Researcher: The binder covers a surface of beta strands and flanking loops on a B30.2/SPRY domain-containing protein from Oscillibacter.

The target sequence is: MGECILAGHPQGGKIGDGTYTGDGQATRTISLGVTPKWVLVFDTKGRTAQYIYTSSGYRPNAYYGGLAITGSPSTAVSIVDGGFAVAYVDDTYGDDICTNYSGQAYNYIYGT

The starting minibinder, 73 residues long, is: GIRTKKVGNYIVYQVETKKGSVFAVVIEDDDYEDDDYRYANVVKAKKNTDEVESFKVKLSELSKFLKKVLKEN

A model of the two together, with the target as the first chain:
Amino acid sequence: MGECILAGHPQGGKIGDGTYTGDGQATRTISLGVTPKWVLVFDTKGRTAQYIYTSSGYRPNAYYGGLAITGSPSTAVSIVDGGFAVAYVDDTYGDDICTNYSGQAYNYIYGT
Amino acid sequence: GIRTKKVGNYIVYQVETKKGSVFAVVIEDDDYEDDDYRYANVVKAKKNTDEVESFKVKLSELSKFLKKVLKEN
């Protein structure tokens, strides 16, 4: 039997990974074919946020990823049926959401 | 034992326990002062439920944390 302990019998979580290129839509679903329990999205340098120095300190300015878990989305990533959702929001007065920035490459890791 | 998987700049350490899976998600490159480079994201996925919790563990304490998880098996 080649399907050991993972198929049809939940055991420990499975880990998957992949990539996508942002397409600039305000919202977008990345399909996994399964609903993950958690997902981490990050840019090509492993970052989930771009930080800047401000008068109020060193803080995030734009979100290029984040860790979402079941029932608890991150600022820029949420779990949906069959995958996860990403966004592009350019907010002059708030933090940018850049998990779907046009042309940007992303990596992700997820567990089921 | 501890299973590992590398994705981009990240290593995922996975320990299976009686209560479920523990994942420690760690970035390898430490040239930056961002939180992503100082802490591991730990995800605990309980067996037989949808319950998932997460928290951060300082990289300097990650080895102790993982050893503790292994001993609780």
């Amino acid at each position: 039997m080649g399907e050991c302990i993972l198929a049809g019998h939940p055991q420990g979580g499975k880990i998957g990974d992949g990539t996508y290129t942002g397409d600039g839509q305000a919202t977008r679903t990345i399909s996994l074919g399964v609903t993950p329990k958690w997902v981490l999205v990050f840019d090509t340098k492993g970052r989930t946020a771009q930080y800047i120095y401000t008068s109020s300190g060193y803080r995030p300015n734009a979100y290029y990823g984040g860790l979402a878990i079941t029932g608890s989305p991150s600022t820029a990533v949420s779990i949906v049926d069959g995958g996860f959702a990403v966004a592009y929001v350019d907010d002059t007065y708030g933090d940018d959401i850049c998990t779907n920035y046009s042309g940007q490459a992303y990596n992700y890791i997820y567990g089921t | 034992g501890i299973r590992t998987k590398k994705v981009g700049n990240y290593i995922v350490y996975q320990v299976e326990t009686k209560k479920g899976s523990v994942f420690a998600v760690v970035i390898e490159d430490d040239d930056y002062e961002d939180d992503d480079y100082r802490y591991a994201n730990v995800v605990k996925a309980k067996k037989n439920t949808d319950e998932v919790e997460s928290f951060k563990v300082k990289l300097s304490e990650l080895s102790k944390f993982l050893k503790k998880v292994l001993k609780e098996n």

Modeller: That surface includes the target's hydrophobic Ile15, Trp38, Leu40, Phe42 and Ile109. All structures and binding effects here are computed predictions rather than measurements.

Researcher: What follows from mutating the binder's phenylalanine 23 to isoleucine and lysine 46 to arginine?

Modeller: The pair is predicted to be harmful. In binder strand 3, Phe23 rests against target Gly13, Ile15 and Trp38; isoleucine makes no lasting contact, and the binder shifts. Either residue at 46 only grazes target Lys37, so the missing ring is the likelier cause.

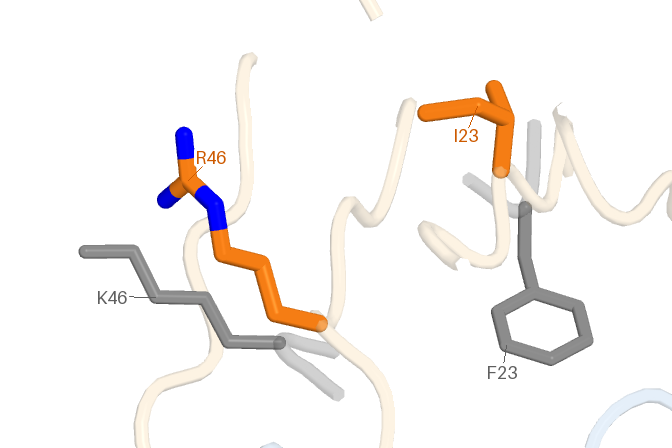
Phenylalanine 23 to isoleucine and lysine 46 to arginine, with the old binder overlaid on the new pose: old side chains gray, new orange, and no target residues (otherwise blue) near enough to draw. Each close-up shows one of several predicted models, with close polar atoms joined by dashes; the discussion ignores those that don't recur across predictions.

Researcher: What about tyrosine 10 to valine with aspartate 34 to asparagine?

Modeller: This comes out ahead in the prediction and becomes the running best. In strand 2, Val10 keeps tyrosine's contacts with target Leu40 and Phe42 but loses target Gly46 and Ile109. Loop residue 34 releases target Tyr51, while binder Ile27 reaches target Leu40. These contacts don't clearly explain the gain.

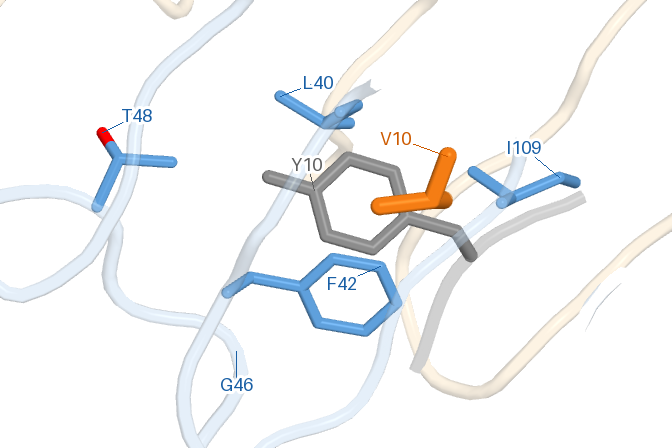
Tyrosine 10 to valine, beside target Leu40, Phe42 and Gly46.

Researcher: And glutamate 33 to aspartate?

Modeller: It is predicted to be neutral and isn't kept. The shorter loop side chain loses a hydrogen bond to target Tyr53, which seems dispensable.

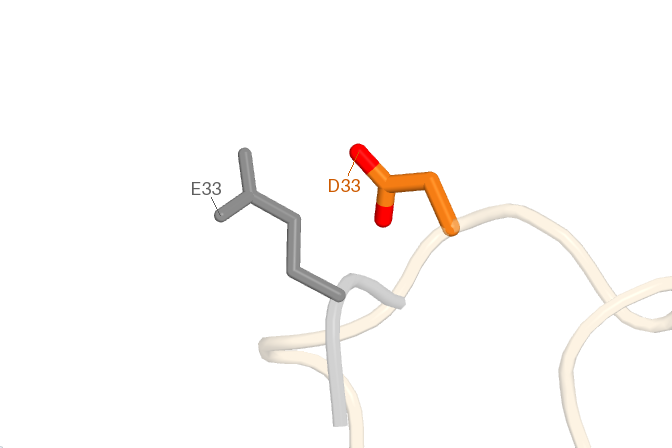
Glutamate 33 to aspartate, with the old binder overlaid on the new pose.

Researcher: How does valine 12 to isoleucine fare?

Modeller: It comes out far behind in the prediction. Val12, in strand 2, sits against target Ile15, Trp38 and Ile109. With isoleucine there, binder residues 12 and 25 both lose target Trp38, suggesting that even one extra carbon upsets the fit.

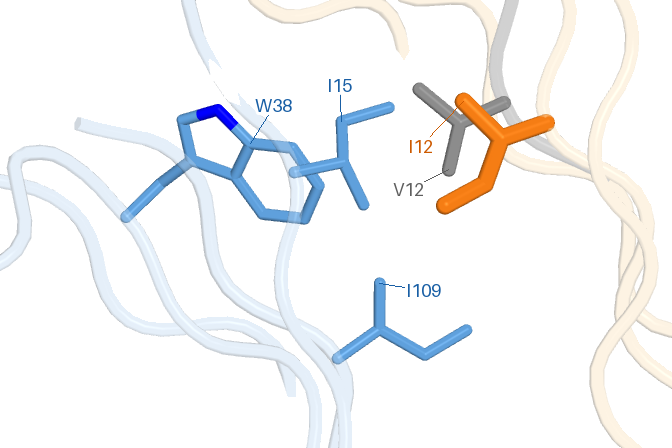
Valine 12 to isoleucine, beside target Ile15, Trp38 and Ile109.

Researcher: Glutamate 16 to asparagine with serine 54 to tyrosine?

Modeller: These mutations are predicted to be harmless, but aren't carried forward. Residue 16 still only brushes target Gly13, and Tyr54, in strand 5, meets target Ile69 as serine does, its ring finding no new partner.

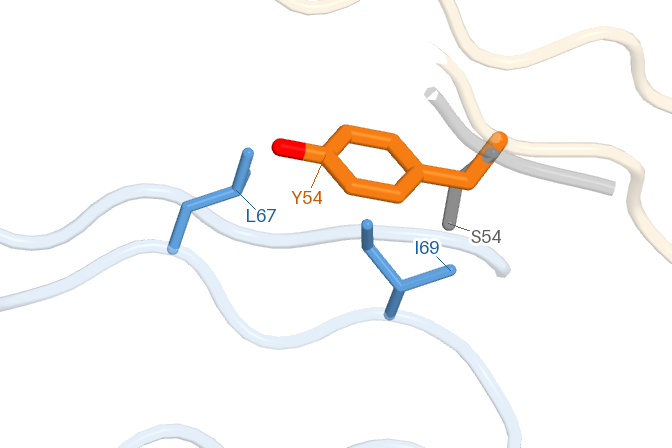
Serine 54 to tyrosine, near target Leu67 and Ile69.

Researcher: What of valine 12 to proline with glutamate 33 to aspartate?

Modeller: The combination is predicted to be severely deleterious, and the binder cannot be placed reliably. Since Asp33 alone is neutral, proline is the probable cause: it lacks the backbone hydrogen used in strand pairing.

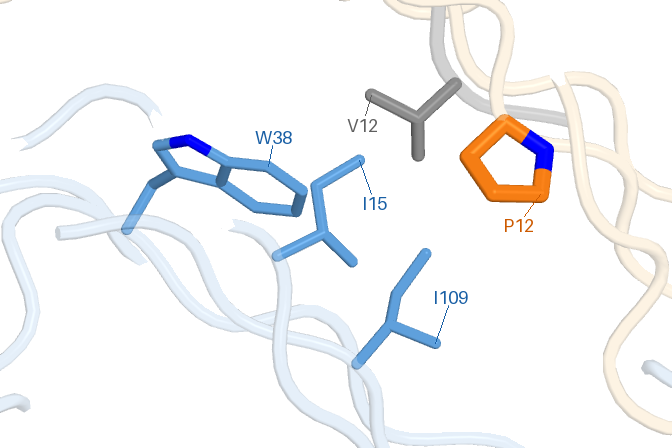
Valine 12 to proline, with target Ile15, Trp38 and Ile109.

Researcher: And phenylalanine 23 to valine with serine 54 to alanine?

Modeller: This trial comes out behind in the prediction. Val23 keeps target Trp38 but loses target Gly13 and Ile15, and binder Val12 also loses packing. Ala54 still touches target Ile69, so suspicion again falls on removing the ring.

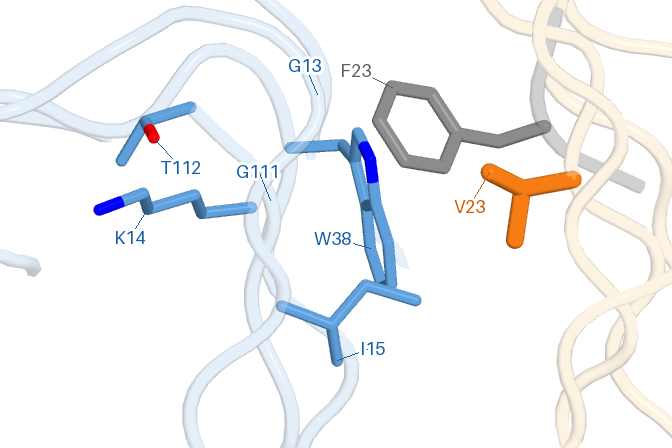
Phenylalanine 23 to valine, near target Gly13, Ile15 and Trp38.

Researcher: What does valine 25 to phenylalanine do?

Modeller: It is predicted to be beneficial and joins the running best. In strand 3, valine touches only target Trp38, whereas phenylalanine also reaches target Leu40 and Ile109, plausibly burying more hydrophobic surface. The binder resettles, forming hydrogen bonds from its Glu16 to target Gly13 and its Asp36 to target Thr48.

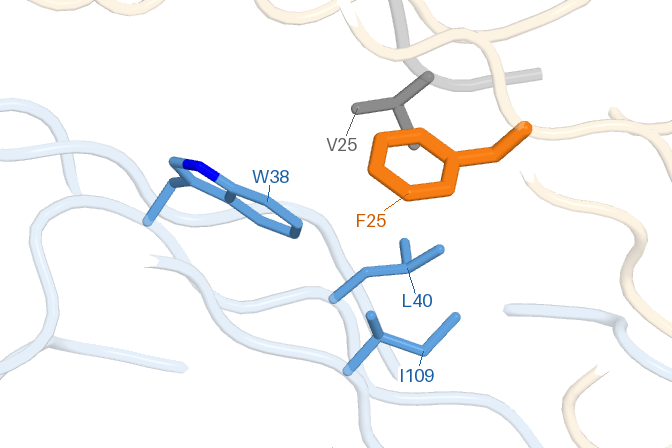
Valine 25 to phenylalanine, beside target Trp38, Leu40 and Ile109.

Researcher: Isoleucine 27 to glutamine with glutamate 33 to aspartate?

Modeller: They come out level in the prediction, so the running best stands. Loop residue 27 keeps target Gly46, adding contact with target Arg47 and a hydrogen bond to target Lys45's backbone. Residue 33 loses its backbone hydrogen bond to target Tyr58. Exposed hydrogen bonds may count for little because water competes for them.

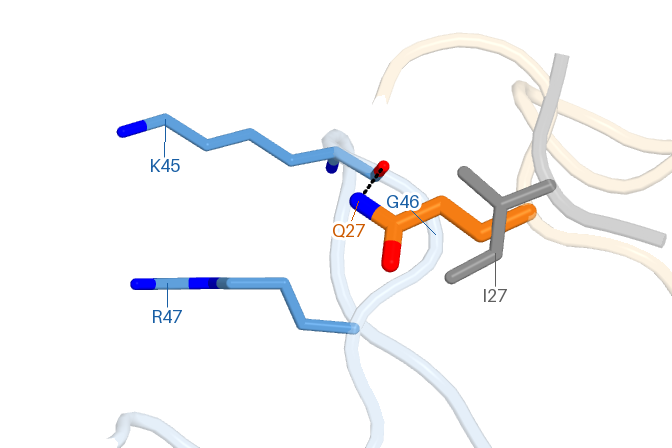
Isoleucine 27 to glutamine, beside target Lys45, Gly46 and Arg47.

Researcher: How about lysine 5 to histidine with glutamate 16 to arginine?

Modeller: Together they are predicted to be harmful. In strand 1, histidine, usually uncharged, loses lysine's salt bridge to target Asp17. Residue 16 leaves target Gly12 and Gly13, and binder Gln14 and Ser21 lose their hydrogen bonds to the latter's backbone. Either mutation could be responsible.

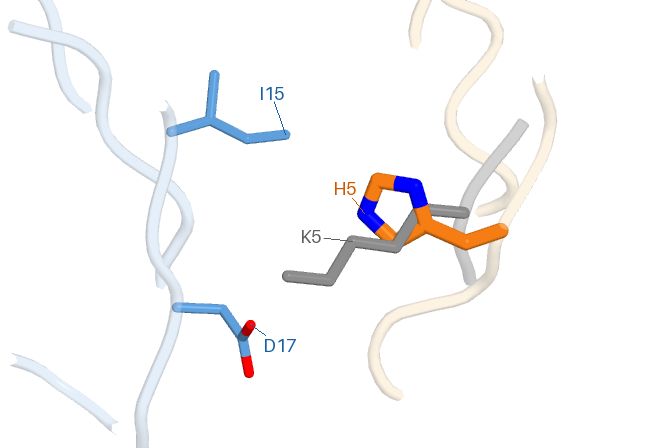
Lysine 5 to histidine, near target Ile15 and Asp17.

Researcher: What about reverting valine 10 to tyrosine and asparagine 34 to aspartate?

Modeller: The reversal is predicted to be neutral and isn't adopted. Tyr10 regains target Leu40 and a hydrogen bond to target Gly46, while residue 34 loses target Tyr58. The pair's earlier advantage apparently depends on the surrounding design, which now includes Phe25.

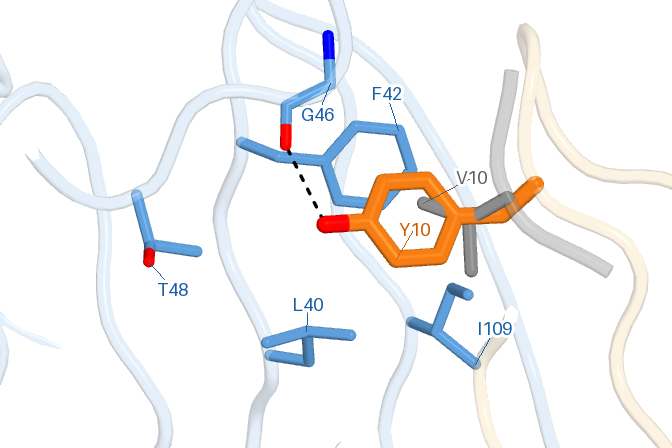
Valine 10 to tyrosine, beside target Leu40, Phe42 and Gly46.

Researcher: Aspartate 30 to glutamate with glutamate 33 to glutamine?

Modeller: This is predicted to be harmless, leaving the running best unchanged. Loop residue 30 has no stable contact either way, and residue 33 bonds to target Tyr58 through its backbone, which glutamine preserves.

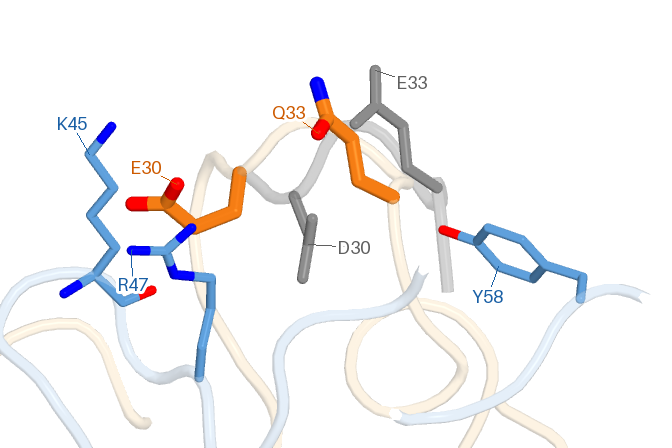
Aspartate 30 to glutamate and glutamate 33 to glutamine, with target Lys45, Arg47 and Tyr58.

Researcher: And glutamine 14 to threonine with asparagine 34 to aspartate?

Modeller: In the prediction, these come out behind. Thr14, in strand 2, is probably too short for glutamine's hydrogen bond to target Gly13. Binder residues 34 and 36 also lose target Tyr58 and Thr48, respectively. Asp34 is tolerated in the reversal, which points tentatively to position 14.

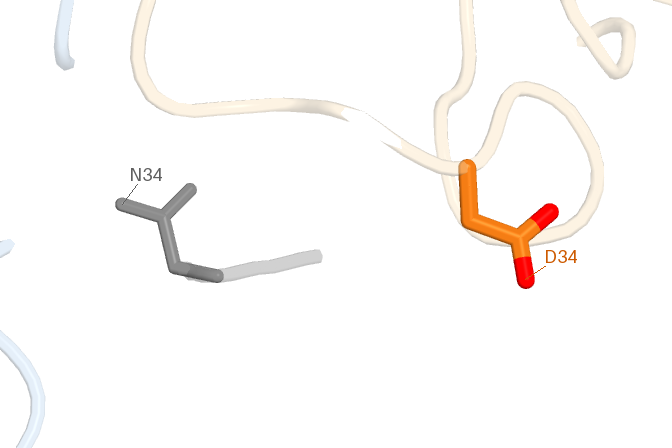
Asparagine 34 to aspartate, with the old binder overlaid on the new pose.

Researcher: What happens with glutamate 16 to lysine and glutamate 53 to aspartate?

Modeller: That trial is predicted to be deleterious. Residue 53 loses only a glancing contact with target Ile69, but binder residues 14, 16 and 21 all lose their hydrogen bonds to target Gly13. The arginine trial shows the same pattern, suggesting that a long, positive side chain at 16 disturbs this cluster.

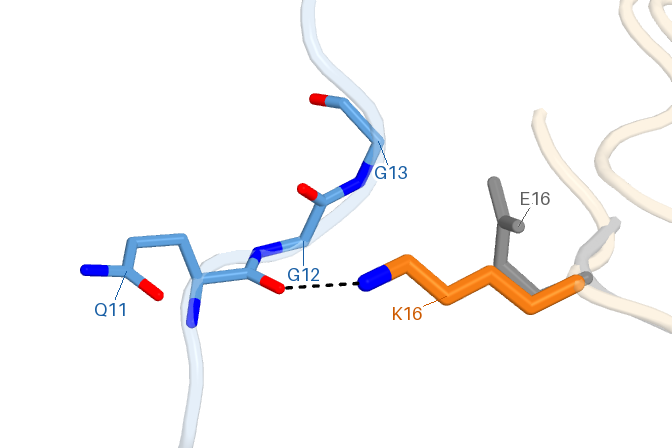
Glutamate 16 to lysine, near target Gln11, Gly12 and Gly13.

Researcher: Isoleucine 27 to threonine with asparagine 41 to isoleucine?

Modeller: The pair is predicted to be helpful and enters the running best. Contact actually loosens between residue 27 and target Gly46, and between residue 41, in strand 4, and target Leu67. However, the binder moves: its Glu28 forms a backbone-to-backbone hydrogen bond with target Gly46, and its Asn9 bonds to target Thr44's backbone. The gain may therefore be indirect, and neither mutation can be credited alone.

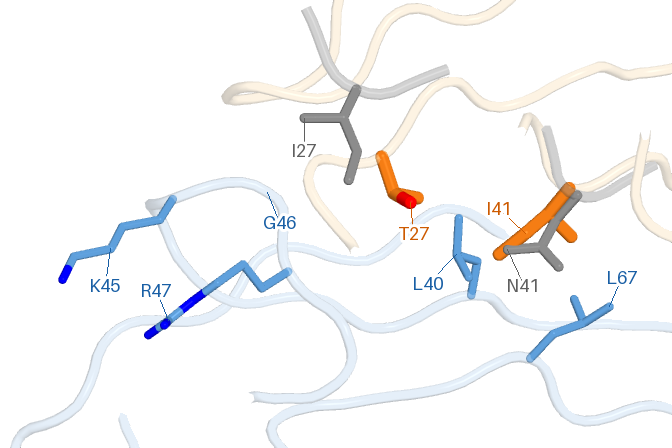
Isoleucine 27 to threonine and asparagine 41 to isoleucine, near target Leu40, Gly46 and Leu67.

Researcher: And valine 43 to methionine?

Modeller: It comes out behind in the prediction. Both side chains, in strand 4, lie against target Trp38 and Leu67, but binder Val52 loses target Trp38. The longer, more flexible methionine may disturb its neighbour's packing.

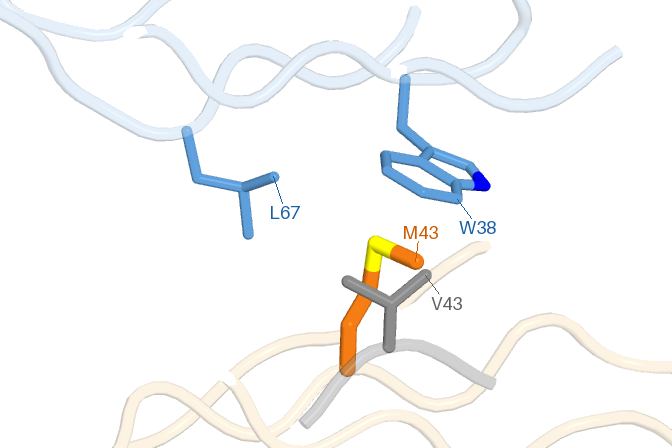
Valine 43 to methionine, beside target Trp38 and Leu67.

Researcher: Which design is best overall?

Modeller: The one carrying Val10, Phe25, Thr27, Asn34 and Ile41, which comes out far ahead of the start in the prediction, with a confidently modelled interface.

Its sequence is: GIRTKKVGNVIVYQVETKKGSVFAFVTEDDDYENDDYRYAIVVKAKKNTDEVESFKVKLSELSKFLKKVLKEN

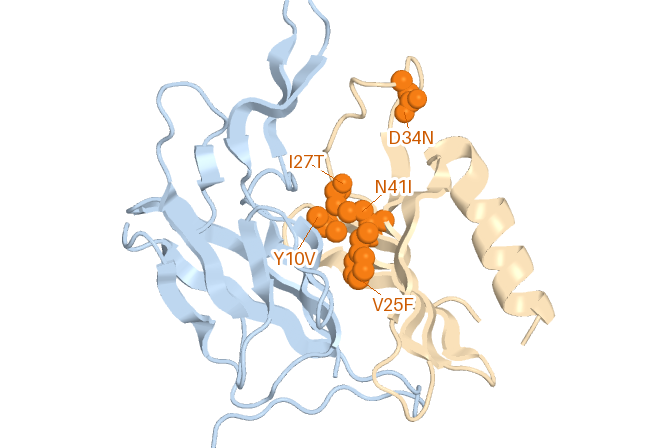
The final complex, target pale blue and binder pale orange, with side chains that differ from the start as orange spheres.

Researcher: What does this target want from a binder?

Modeller: The predictions favor aromatic rings at binder positions 23 and 25, covering target Ile15, Trp38, Leu40 and Ile109, with compact valines at binder positions 12 and 43. Around that hydrophobic centre, they favor binder Lys5 pairing with target Asp17, binder Gln14 reaching target Gly13's backbone, and hydrogen bonds to the backbone of the target's Gly46 loop. Binder positions 10, 30 and 33 appear more forgiving. The predictions argue against smaller branched residues at 23, isoleucine or proline at 12, methionine at 43 and, less certainly, positive charge at 16.